# Reshaping a nanobody against a Ysc84 domain protein

The surface this nanobody covered was a helix bearing both charged and greasy side chains, plus a neighbouring stretch from farther along the chain. It belonged to a Ysc84 actin-binding domain-containing protein from the Telluria group.

Target sequence: MNNSTLLALRWAAAALLAGPVLAHAQDAPRSDTTSAAARQSAAAERHVVQAISVVRQLDMDERMRVLLAAAKGVFIVPKYTRAAIGVGAQGGAGLLLLRTADGGWSQPVFYDTAGLSLGLQVGAQGGMLAFVLNNQKAVDAFMKKTSIALNAKAGLTVVNWNRMVQGSAGAGDVVAWSDSRGVFGDAASIELTGVRYNQNLNNAYYHRTLSASDIIDGKTSNPQANLLVQALSASTAAH

Starting nanobody: DVQLQASGGGSVQAGGSLRLSCVASQNLSRFDYVGWYRQVPGSQRERVALILGSLKIYAGSVEGRFTISRDNAKNSIYLQMNNLKPEDSAVYYCRASGSGSYWGQGTQVTVSS

Predicted structure:
């Protein structure tokens, strides 16, 4: 005859367990959104730092400095790895920088390279990639589309740096370079596909929603990119 | 000891043409790149046109009007300058760069309005 007492005990225990403010007062979605943006910004910053290493490699060759001094832009893939059976870069990004009217360099524009393809069988090793844009037609391939294709179907010729400097391939609209001979081998021409504008990285890095044109036109800047821009400026300075 | 001798300069009216020549004392194939620069008094030399491998590079102000070429058999570098403008007036220097950087003594180009 004490069911009421047992019931009260059950309710008291349930009340103690109800300290359960977890689900309702917690701003987990806001916290998660802030953490995601912070992770994206940190990733973009790492890609910028890695791109500085690419520019320093390019700067080691006076011939490449001459090419870059005349270039309209450069697309940098700091870390290309071939996982298996022609799979492109894993978790990597590409950075586009264009020459400005005053002869400087723009802020970087980020691209997703998870699906990157070079249109040829490459070695099992990875490396750094750079694509030097020789003319406005090559620039337009990045600026007028969110999905990038540098190939004959797009009306563009991409040539191997080693073949171009030896005079055994034409100059092309784009010159493709790698720090590793195994990536392009002796191929006379290259393709670049499977590259897409990365809105999330650009938004996180610049702390607002922007187009590629907004970034290139200087409507934003991030001081964290200063060393990359300076490295390109130094590499392209006359002597 | 590489010697470069530039020639072909002169005076011309705006819209005219000139062809510059530069003869090297050694085989041009020894160099990484060759080309033409120009200098207006009181300014630094500026790059006009270069040949790097199969790539020809032009300053924006001369693109479409100037053509660089080379003839390795004659150890010569040429600059065909068409549709000349008063702002093209300068001393033009040829250059060969590789295991050293060598310059010609220059040739004057003067374009009248």
């Amino acid at each position: 005859m004490n069911n009421s007492t047992l019931l009260a005990l059950r309710w008291a225990a349930a009340a103690l367990l109800a300290g359960p403010v977890l689900a309702h007062a917690q701003d987990a979605p806001r916290s998660d959104t802030t953490s995601a943006a912070a992770r994206q910004s940190a990733a973009a910053e790492r890609h910028v730092v890695q791109a500085i290493s690419v520019v320093r490699q390019l700067d080691m060759d006076e011939r490449m400095r001459v090419l870059l001094a005349a270039a309209k832009g450069v697309f940098i893939v700091p870390k290309y790895t071939r996982a298996a059976i022609g799979v492109g870069a894993q978790g990597g990004a590409g950075l586009l920088l264009l020459r400005t009217a005053d002869g400087g360099w723009s802020q970087p524009v980020f691209y997703d390279t998870a699906g990157l393809s070079l249109g040829l069988q490459v070695g099992a090793q990875g490396g750094m990639l750079a694509f030097v844009l020789n003319n406005q037609k090559a620039v337009d391939a990045f600026m007028k589309k969110t999905s990038i294709a540098l190939n004959a179907k797009a009306g563009l010729t991409v040539v191997n740096w080693n073949r171009m400097v030896q005079g055994s391939a034409g100059a092309g609209d784009v010159v493709a370079w790698s720090d590793s001979r195994g990536v392009f081998g002796d191929a006379a021409s290259i393709e670049l596909t499977g590259v897409r504008y990365n809105q999330n990285l650009n938004n996180a890095y610049y702390h607002r929603t922007l187009s590629a044109s907004d970034i290139i036109d200087g409507k934003t800047s991030n001081p964290q990119a200063n060393l990359l821009v300076q490295a390109l400026s130094a590499s392209t300075a006359a002597h | 000891d590489v010697q470069l001798q530039a020639s072909g300069g002169g005076s011309v009216q705006a819209g005219g043409s000139l062809r510059l020549s530069c003869v090297a004392s050694q085989n041009l194939s020894r160099f990484d790149y060759v080309g033409w620069y120009r200098q207006v008094p009181g300014s630094q030399r500026e790059r006009v046109a270069l040949i790097l491998g199969s790539l020809k590079i032009y300053a924006g102000s001369v693109e479409g009007r100037f053509t660089i070429s080379r003839d390795n058999a004659k150890n010569s570098i040429y600059l065909q300058m068409n549709n000349l403008k008063p702002e093209d007036s300068a001393v033009y220097y040829c250059r060969a760069s590789g295991s050293g950087s060598y310059w010609g003594q220059g040739t004057q180009v003067t374009v009248s309005s």

Initially, binder Asp32 and Tyr33 in CDR1, and Leu52 and Ile57 in CDR2, lay along the target helix between Glu62 and Ala70. Numbering runs sequentially along each chain, without an antibody scheme. The structures were computed, so every effect on binding is a prediction. Each variant was compared with the parent sequence, the best design up to that point.

## p.Gly53Trp/p.Ile57Gly

Here p.Gly53Trp/p.Ile57Gly sharply lowered predicted binding. Binder Gly53 had grazed target Met164, Val165 and Gly167, while Ile57 rested on target Ala70. The variant had no reliable pose, leaving added bulk and lost packing both plausible causes.

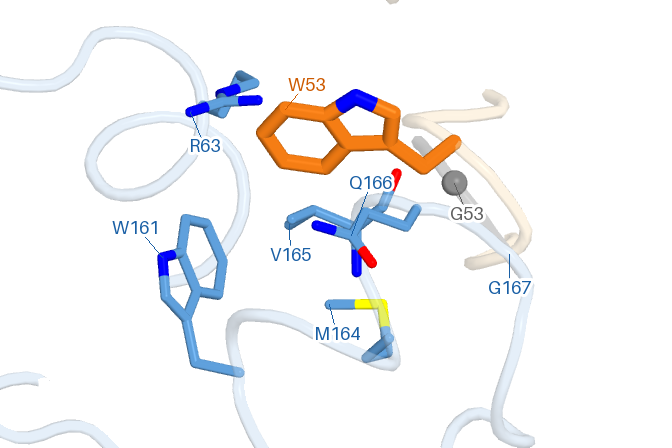
p.Gly53Trp overlaid on the parent pose near target Trp161, Met164 and Val165, with the old residue gray, the new orange and the target blue. Only one of the repeated predictions is pictured each time, with dashes for its possible hydrogen bonds; some don't hold up in repeat predictions, and the text doesn't count them.

## p.Tyr33Leu/p.Gly53Phe/p.Gly100Ala

The binder received p.Tyr33Leu/p.Gly53Phe/p.Gly100Ala, and the predicted outcome was a large improvement. Phe53 settled against target Trp161, Met164 and Val165, probably burying hydrophobic surface that glycine could not. Leu33 gave up tyrosine's hydrogen bond to target Glu62 but lay against Glu62, Arg63 and Val66. Ala100 made no lasting contact.

The pose shifted: binder Asp32 gained a salt bridge to target Arg63 and Gln44 reached target His239, while binder Ser54 lost its hydrogen bonds. This variant became the parent sequence.

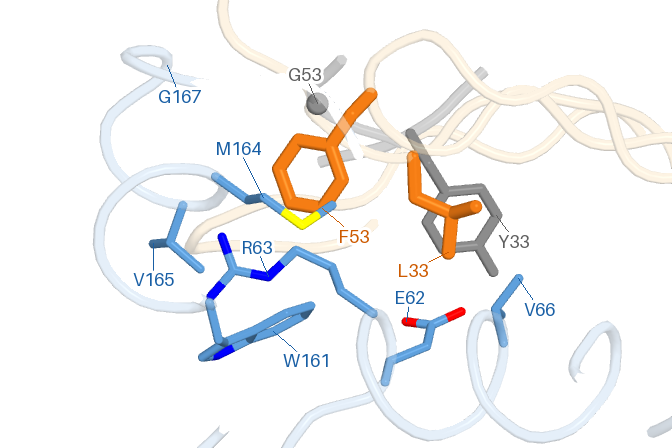
p.Tyr33Leu/p.Gly53Phe with target Glu62, Arg63, Val66, Trp161, Met164 and Val165.

## p.Ser54Gly/p.Gly98Asn/p.Ser99Gly

What p.Ser54Gly/p.Gly98Asn/p.Ser99Gly did was greatly reduce modelled binding. None of these positions gripped the target before or after, yet binder Leu33 lost its packing against target Glu62 and Val66. The new glycines may have loosened the loops.

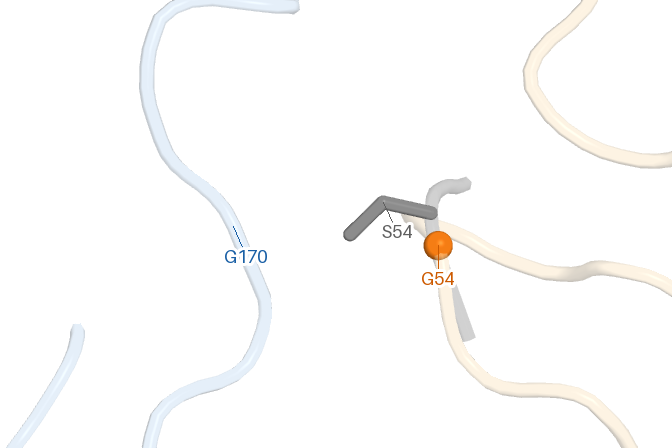
p.Ser54Gly beside target Gly170.

## p.Asp32Asn/p.Leu33Val/p.Leu55Ile

The predicted interaction between the target and the p.Asp32Asn/p.Leu33Val/p.Leu55Ile variant suffered badly. No dependable pose emerged. Asparagine lacks the charge that paired with target Arg63, and valine has less reach than leucine, so either could have contributed.

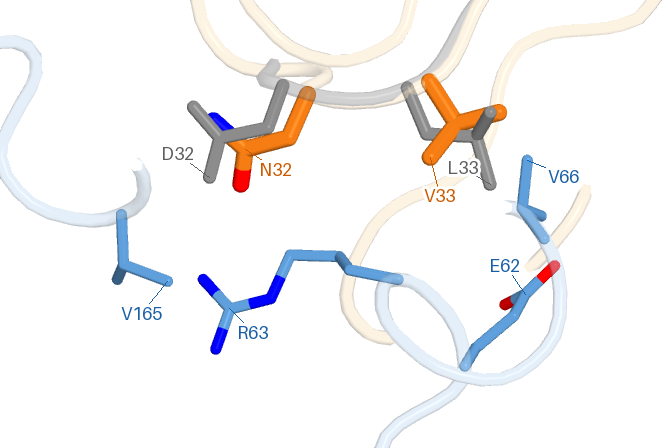
p.Asp32Asn/p.Leu33Val with target Glu62, Arg63 and Val66.

## p.Leu50Met/p.Ser101Gly

Predicted binding with p.Leu50Met/p.Ser101Gly improved. Binder Met50 leaned on target Val66 as leucine had, and Gly101 dropped a faint contact with target Glu62. These contacts did not explain the gain. Both mutations were carried forward.

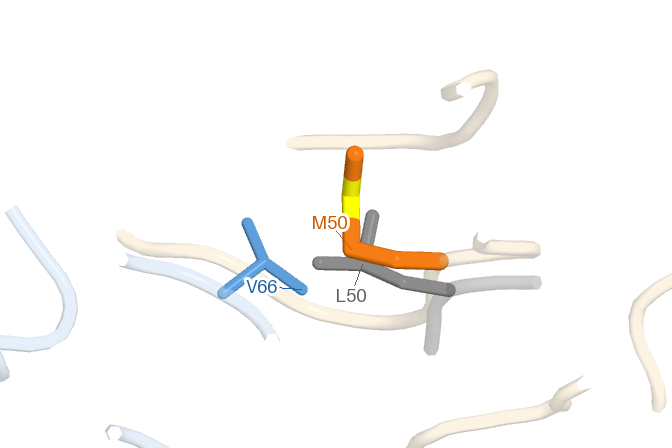
p.Leu50Met beside target Val66.

## p.Leu33Asp/p.Leu52Arg/p.Arg95Pro

Here p.Leu33Asp/p.Leu52Arg/p.Arg95Pro lowered computed binding steeply, leaving no trustworthy pose. Both leucines had covered target Arg63 and Val66, and binder Arg95 had formed a salt bridge with target Glu62. Putting charges into packed positions while removing that bridge was probably costly.

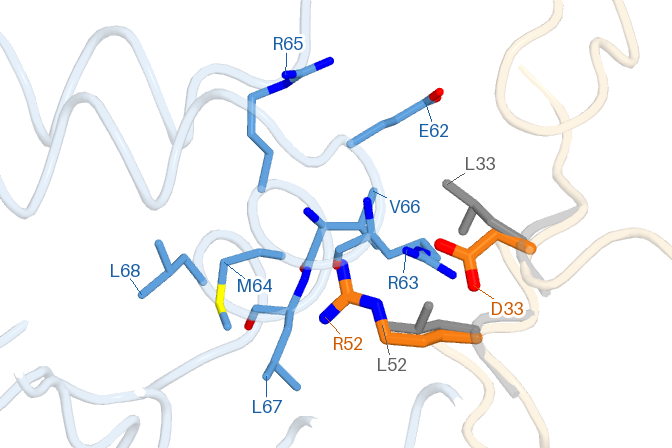
p.Leu33Asp/p.Leu52Arg overlaid on the parent pose along target Glu62 to Leu68.

## p.Asp32Ala/p.Ala100Pro

The next change was p.Asp32Ala/p.Ala100Pro, and the outcome was a large decline in predicted binding. Binder Ala32 only brushed target Arg63, without the salt bridge, and Phe53 slipped off target Trp161. The missing charge was a likely cause, although Pro100, which made no stable contact, may have distorted CDR3.

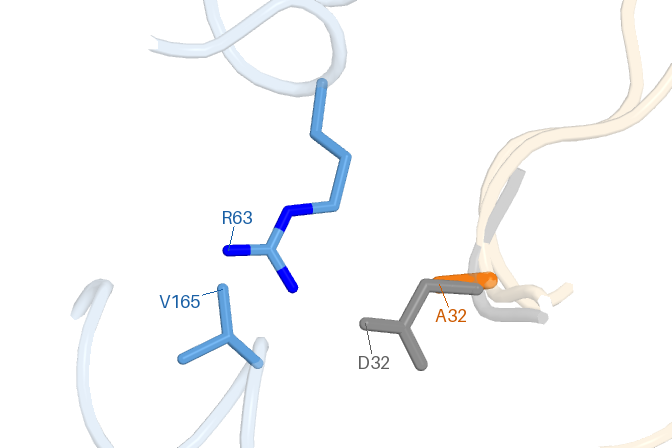
p.Asp32Ala with target Arg63 and Val165.

## p.Asp32Lys/p.Ile57Met/p.Arg95Asn

In essence, p.Asp32Lys/p.Ile57Met/p.Arg95Asn cut expected binding severely. Binder Met57 reached target Val66 as well as Ala70, but the salt bridges to target Arg63 and Glu62 both vanished. Binder Ser99 replaced Ser97 in hydrogen bonding to that glutamate, apparently too little compensation.

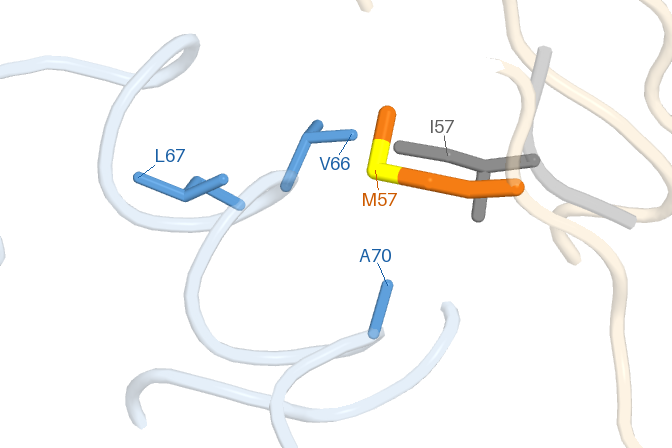
p.Ile57Met with target Val66, Leu67 and Ala70.

## p.Leu33Thr/p.Leu55Val

The target's modelled interaction with the p.Leu33Thr/p.Leu55Val variant suffered heavily, and its placement was uncertain. Binder Leu33 had sat against the target helix and Leu55 against target Ala171. Shorter, beta-branched replacements, one of them polar, may have fitted those spaces poorly.

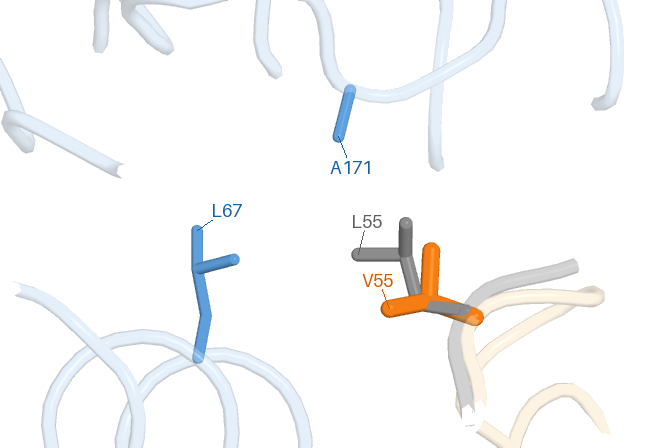
p.Leu55Val overlaid on the parent pose near target Leu67 and Ala171.

## p.Leu33Ile/p.Phe53Trp/p.Ile57Leu

Predicted binding with p.Leu33Ile/p.Phe53Trp/p.Ile57Leu held about level. Binder Trp53 kept phenylalanine's partners, Ile33 lost target Val66, and Leu57 added target Ala69. The swaps preserved hydrophobic character, which probably made them tolerable. Tryptophan could evidently fit at position 53, so its size alone seemed not to explain the first variant. The parent sequence was retained.

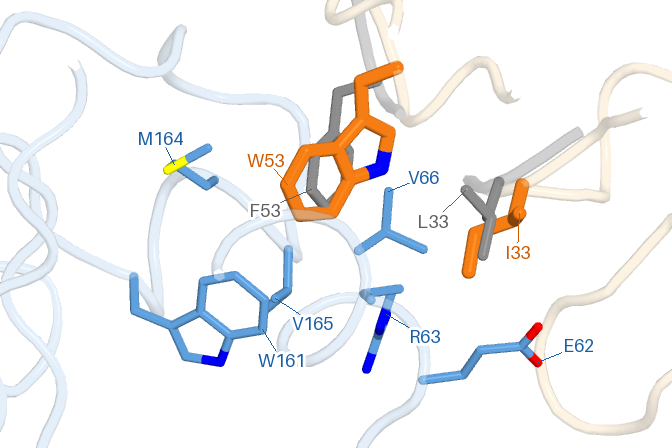
p.Leu33Ile/p.Phe53Trp with target Glu62, Arg63, Val66, Trp161, Met164 and Val165.

## p.Asp32Thr/p.Leu33Phe/p.Phe53Leu

Here p.Asp32Thr/p.Leu33Phe/p.Phe53Leu greatly lowered predicted binding. The mutations removed the charge facing target Arg63, added bulk against the helix and took the aromatic ring away from target Trp161. No convincing pose showed which mattered most.

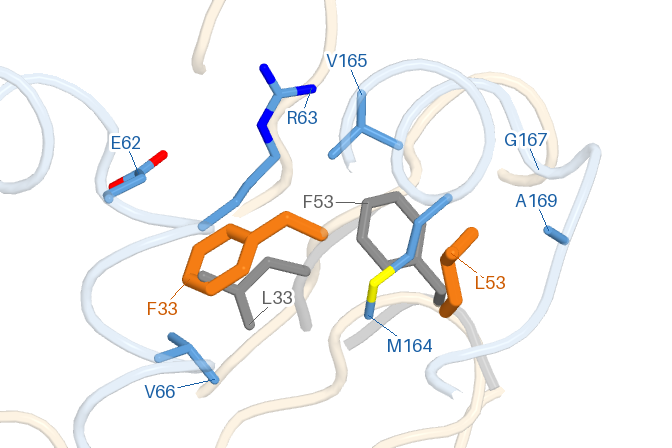
p.Leu33Phe/p.Phe53Leu with target Glu62, Arg63, Val66, Met164 and Val165.

## p.Leu33Arg/p.Leu55Trp/p.Ser97Leu

The binder was given p.Leu33Arg/p.Leu55Trp/p.Ser97Leu, and computed binding declined steeply, with no settled pose. Arginine may have been repelled by target Arg63, tryptophan was bulkier than the leucine beside target Ala171, and Leu97 lacked the hydroxyl of the serine that had bonded to target Glu62.

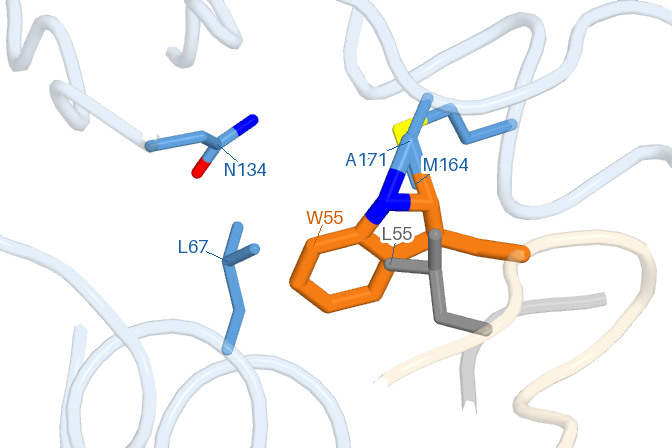
p.Leu55Trp with target Leu67, Asn134, Met164 and Ala171.

## p.Leu55Lys/p.Gly98Asn/p.Ser99Arg

What p.Leu55Lys/p.Gly98Asn/p.Ser99Arg did was boost predicted binding. Previously unengaged CDR3 positions joined the interface. Binder Arg99 lay against target Met60 and Asp61, forming a salt bridge with Asp61 and a backbone hydrogen bond with Glu62. Binder Asn98 met target Arg63, while Lys55 let go of target Ala171.

Asn98 had also appeared in a losing variant, so arginine's match to this acidic spot seemed the likelier driver, though it was never tested alone. All three mutations entered the parent sequence.

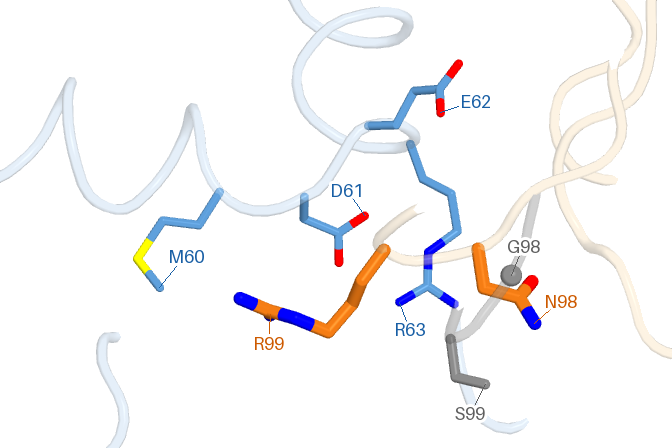
p.Gly98Asn/p.Ser99Arg with target Met60 to Arg63, the old binder overlaid on the new pose.

## p.Leu52Phe/p.Ser97Glu/p.Gly101Ala

The predicted interaction between the target and the p.Leu52Phe/p.Ser97Glu/p.Gly101Ala variant suffered greatly. Binder Phe52 left target Val66 and reached Trp161 and Met164, perhaps displacing binder Phe53, which lost target Trp161. Binder Glu97 traded a hydrogen bond for probable repulsion from target Asp61, and the binder's Arg95 salt bridge disappeared.

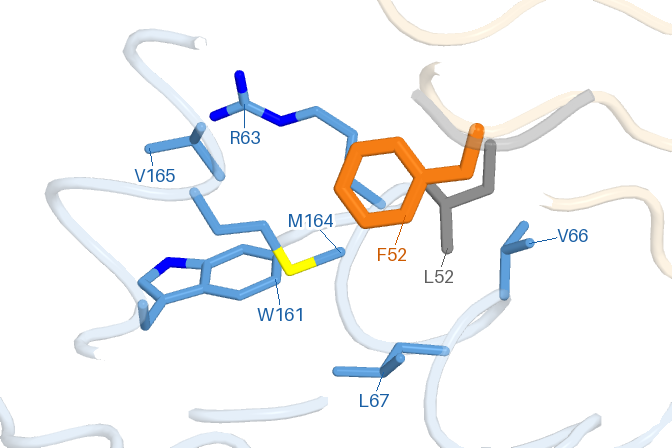
p.Leu52Phe with target Arg63, Val66, Leu67, Trp161 and Met164.

## p.Leu33Ala/p.Leu52Ile/p.Phe53Val

Modelled binding with p.Leu33Ala/p.Leu52Ile/p.Phe53Val worsened sharply. Binder Ala33 merely skimmed target Arg63, Ile52 lost target Leu67, and Val53 kept only target Met164. Staying hydrophobic was apparently insufficient without the size and shape to fill the interface.

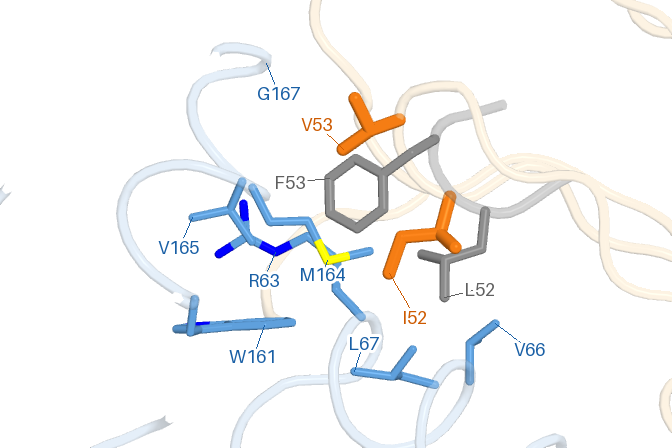
p.Leu52Ile/p.Phe53Val with target Val66, Leu67, Trp161, Met164 and Val165.

## p.Arg95Thr/p.Ser97Gln/p.Asn98Asp

Here p.Arg95Thr/p.Ser97Gln/p.Asn98Asp lowered expected binding by a wide margin. Binder Thr95 lost the salt bridge to target Glu62, and Gln97 touched that glutamate without hydrogen bonding. Binder Asp98 made a backbone hydrogen bond with target Arg63, but Arg99 parted from target Asp61. A less positive CDR3 probably suited this acidic edge poorly.

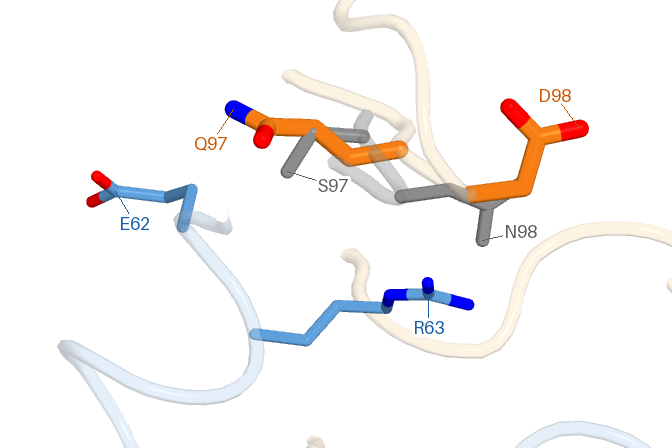
p.Ser97Gln/p.Asn98Asp with target Glu62 and Arg63.

## The final design

The best design combined p.Tyr33Leu/p.Leu50Met/p.Gly53Phe/p.Leu55Lys/p.Gly98Asn/p.Ser99Arg/p.Gly100Ala/p.Ser101Gly. It was predicted to bind far better than the start, with a confidently modelled interface.

Final sequence: DVQLQASGGGSVQAGGSLRLSCVASQNLSRFDLVGWYRQVPGSQRERVAMILFSKKIYAGSVEGRFTISRDNAKNSIYLQMNNLKPEDSAVYYCRASNRAGYWGQGTQVTVSS

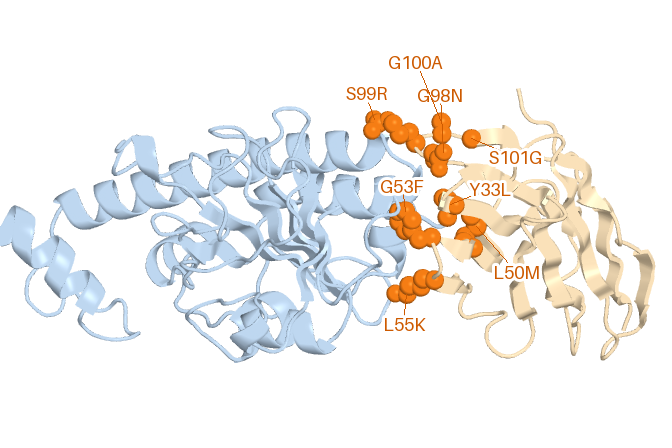
The final complex, with the target pale blue, the binder pale orange and side chains that differ from the start as orange spheres.

## What this target wants from a binder

The predictions favored a well-filled hydrophobic centre: binder Leu33 and Leu52 against the helix around target Val66, an aromatic residue at 53 against target Trp161, Met164 and Val165, and an aliphatic one at 57 over target Ala70. Binder Ile33, Trp53 and Leu57 were tolerated together.

Around that centre they favored complementary polar groups: binder Asp32 for target Arg63, binder Arg95 and Ser97 for target Glu62, and binder Arg99 for target Asp61. The framework contributed too, with Tyr37 bonding to target Glu62, and Gln44, Arg45 and Arg47 holding the target's C-terminal end.

Because mutations always came in groups, the rules for single positions remain inferences. The predictions argued against removing the salt bridges, adding acidic residues at binder positions 97 or 98, putting small or charged side chains at 33, and giving up the aromatic ring at 53.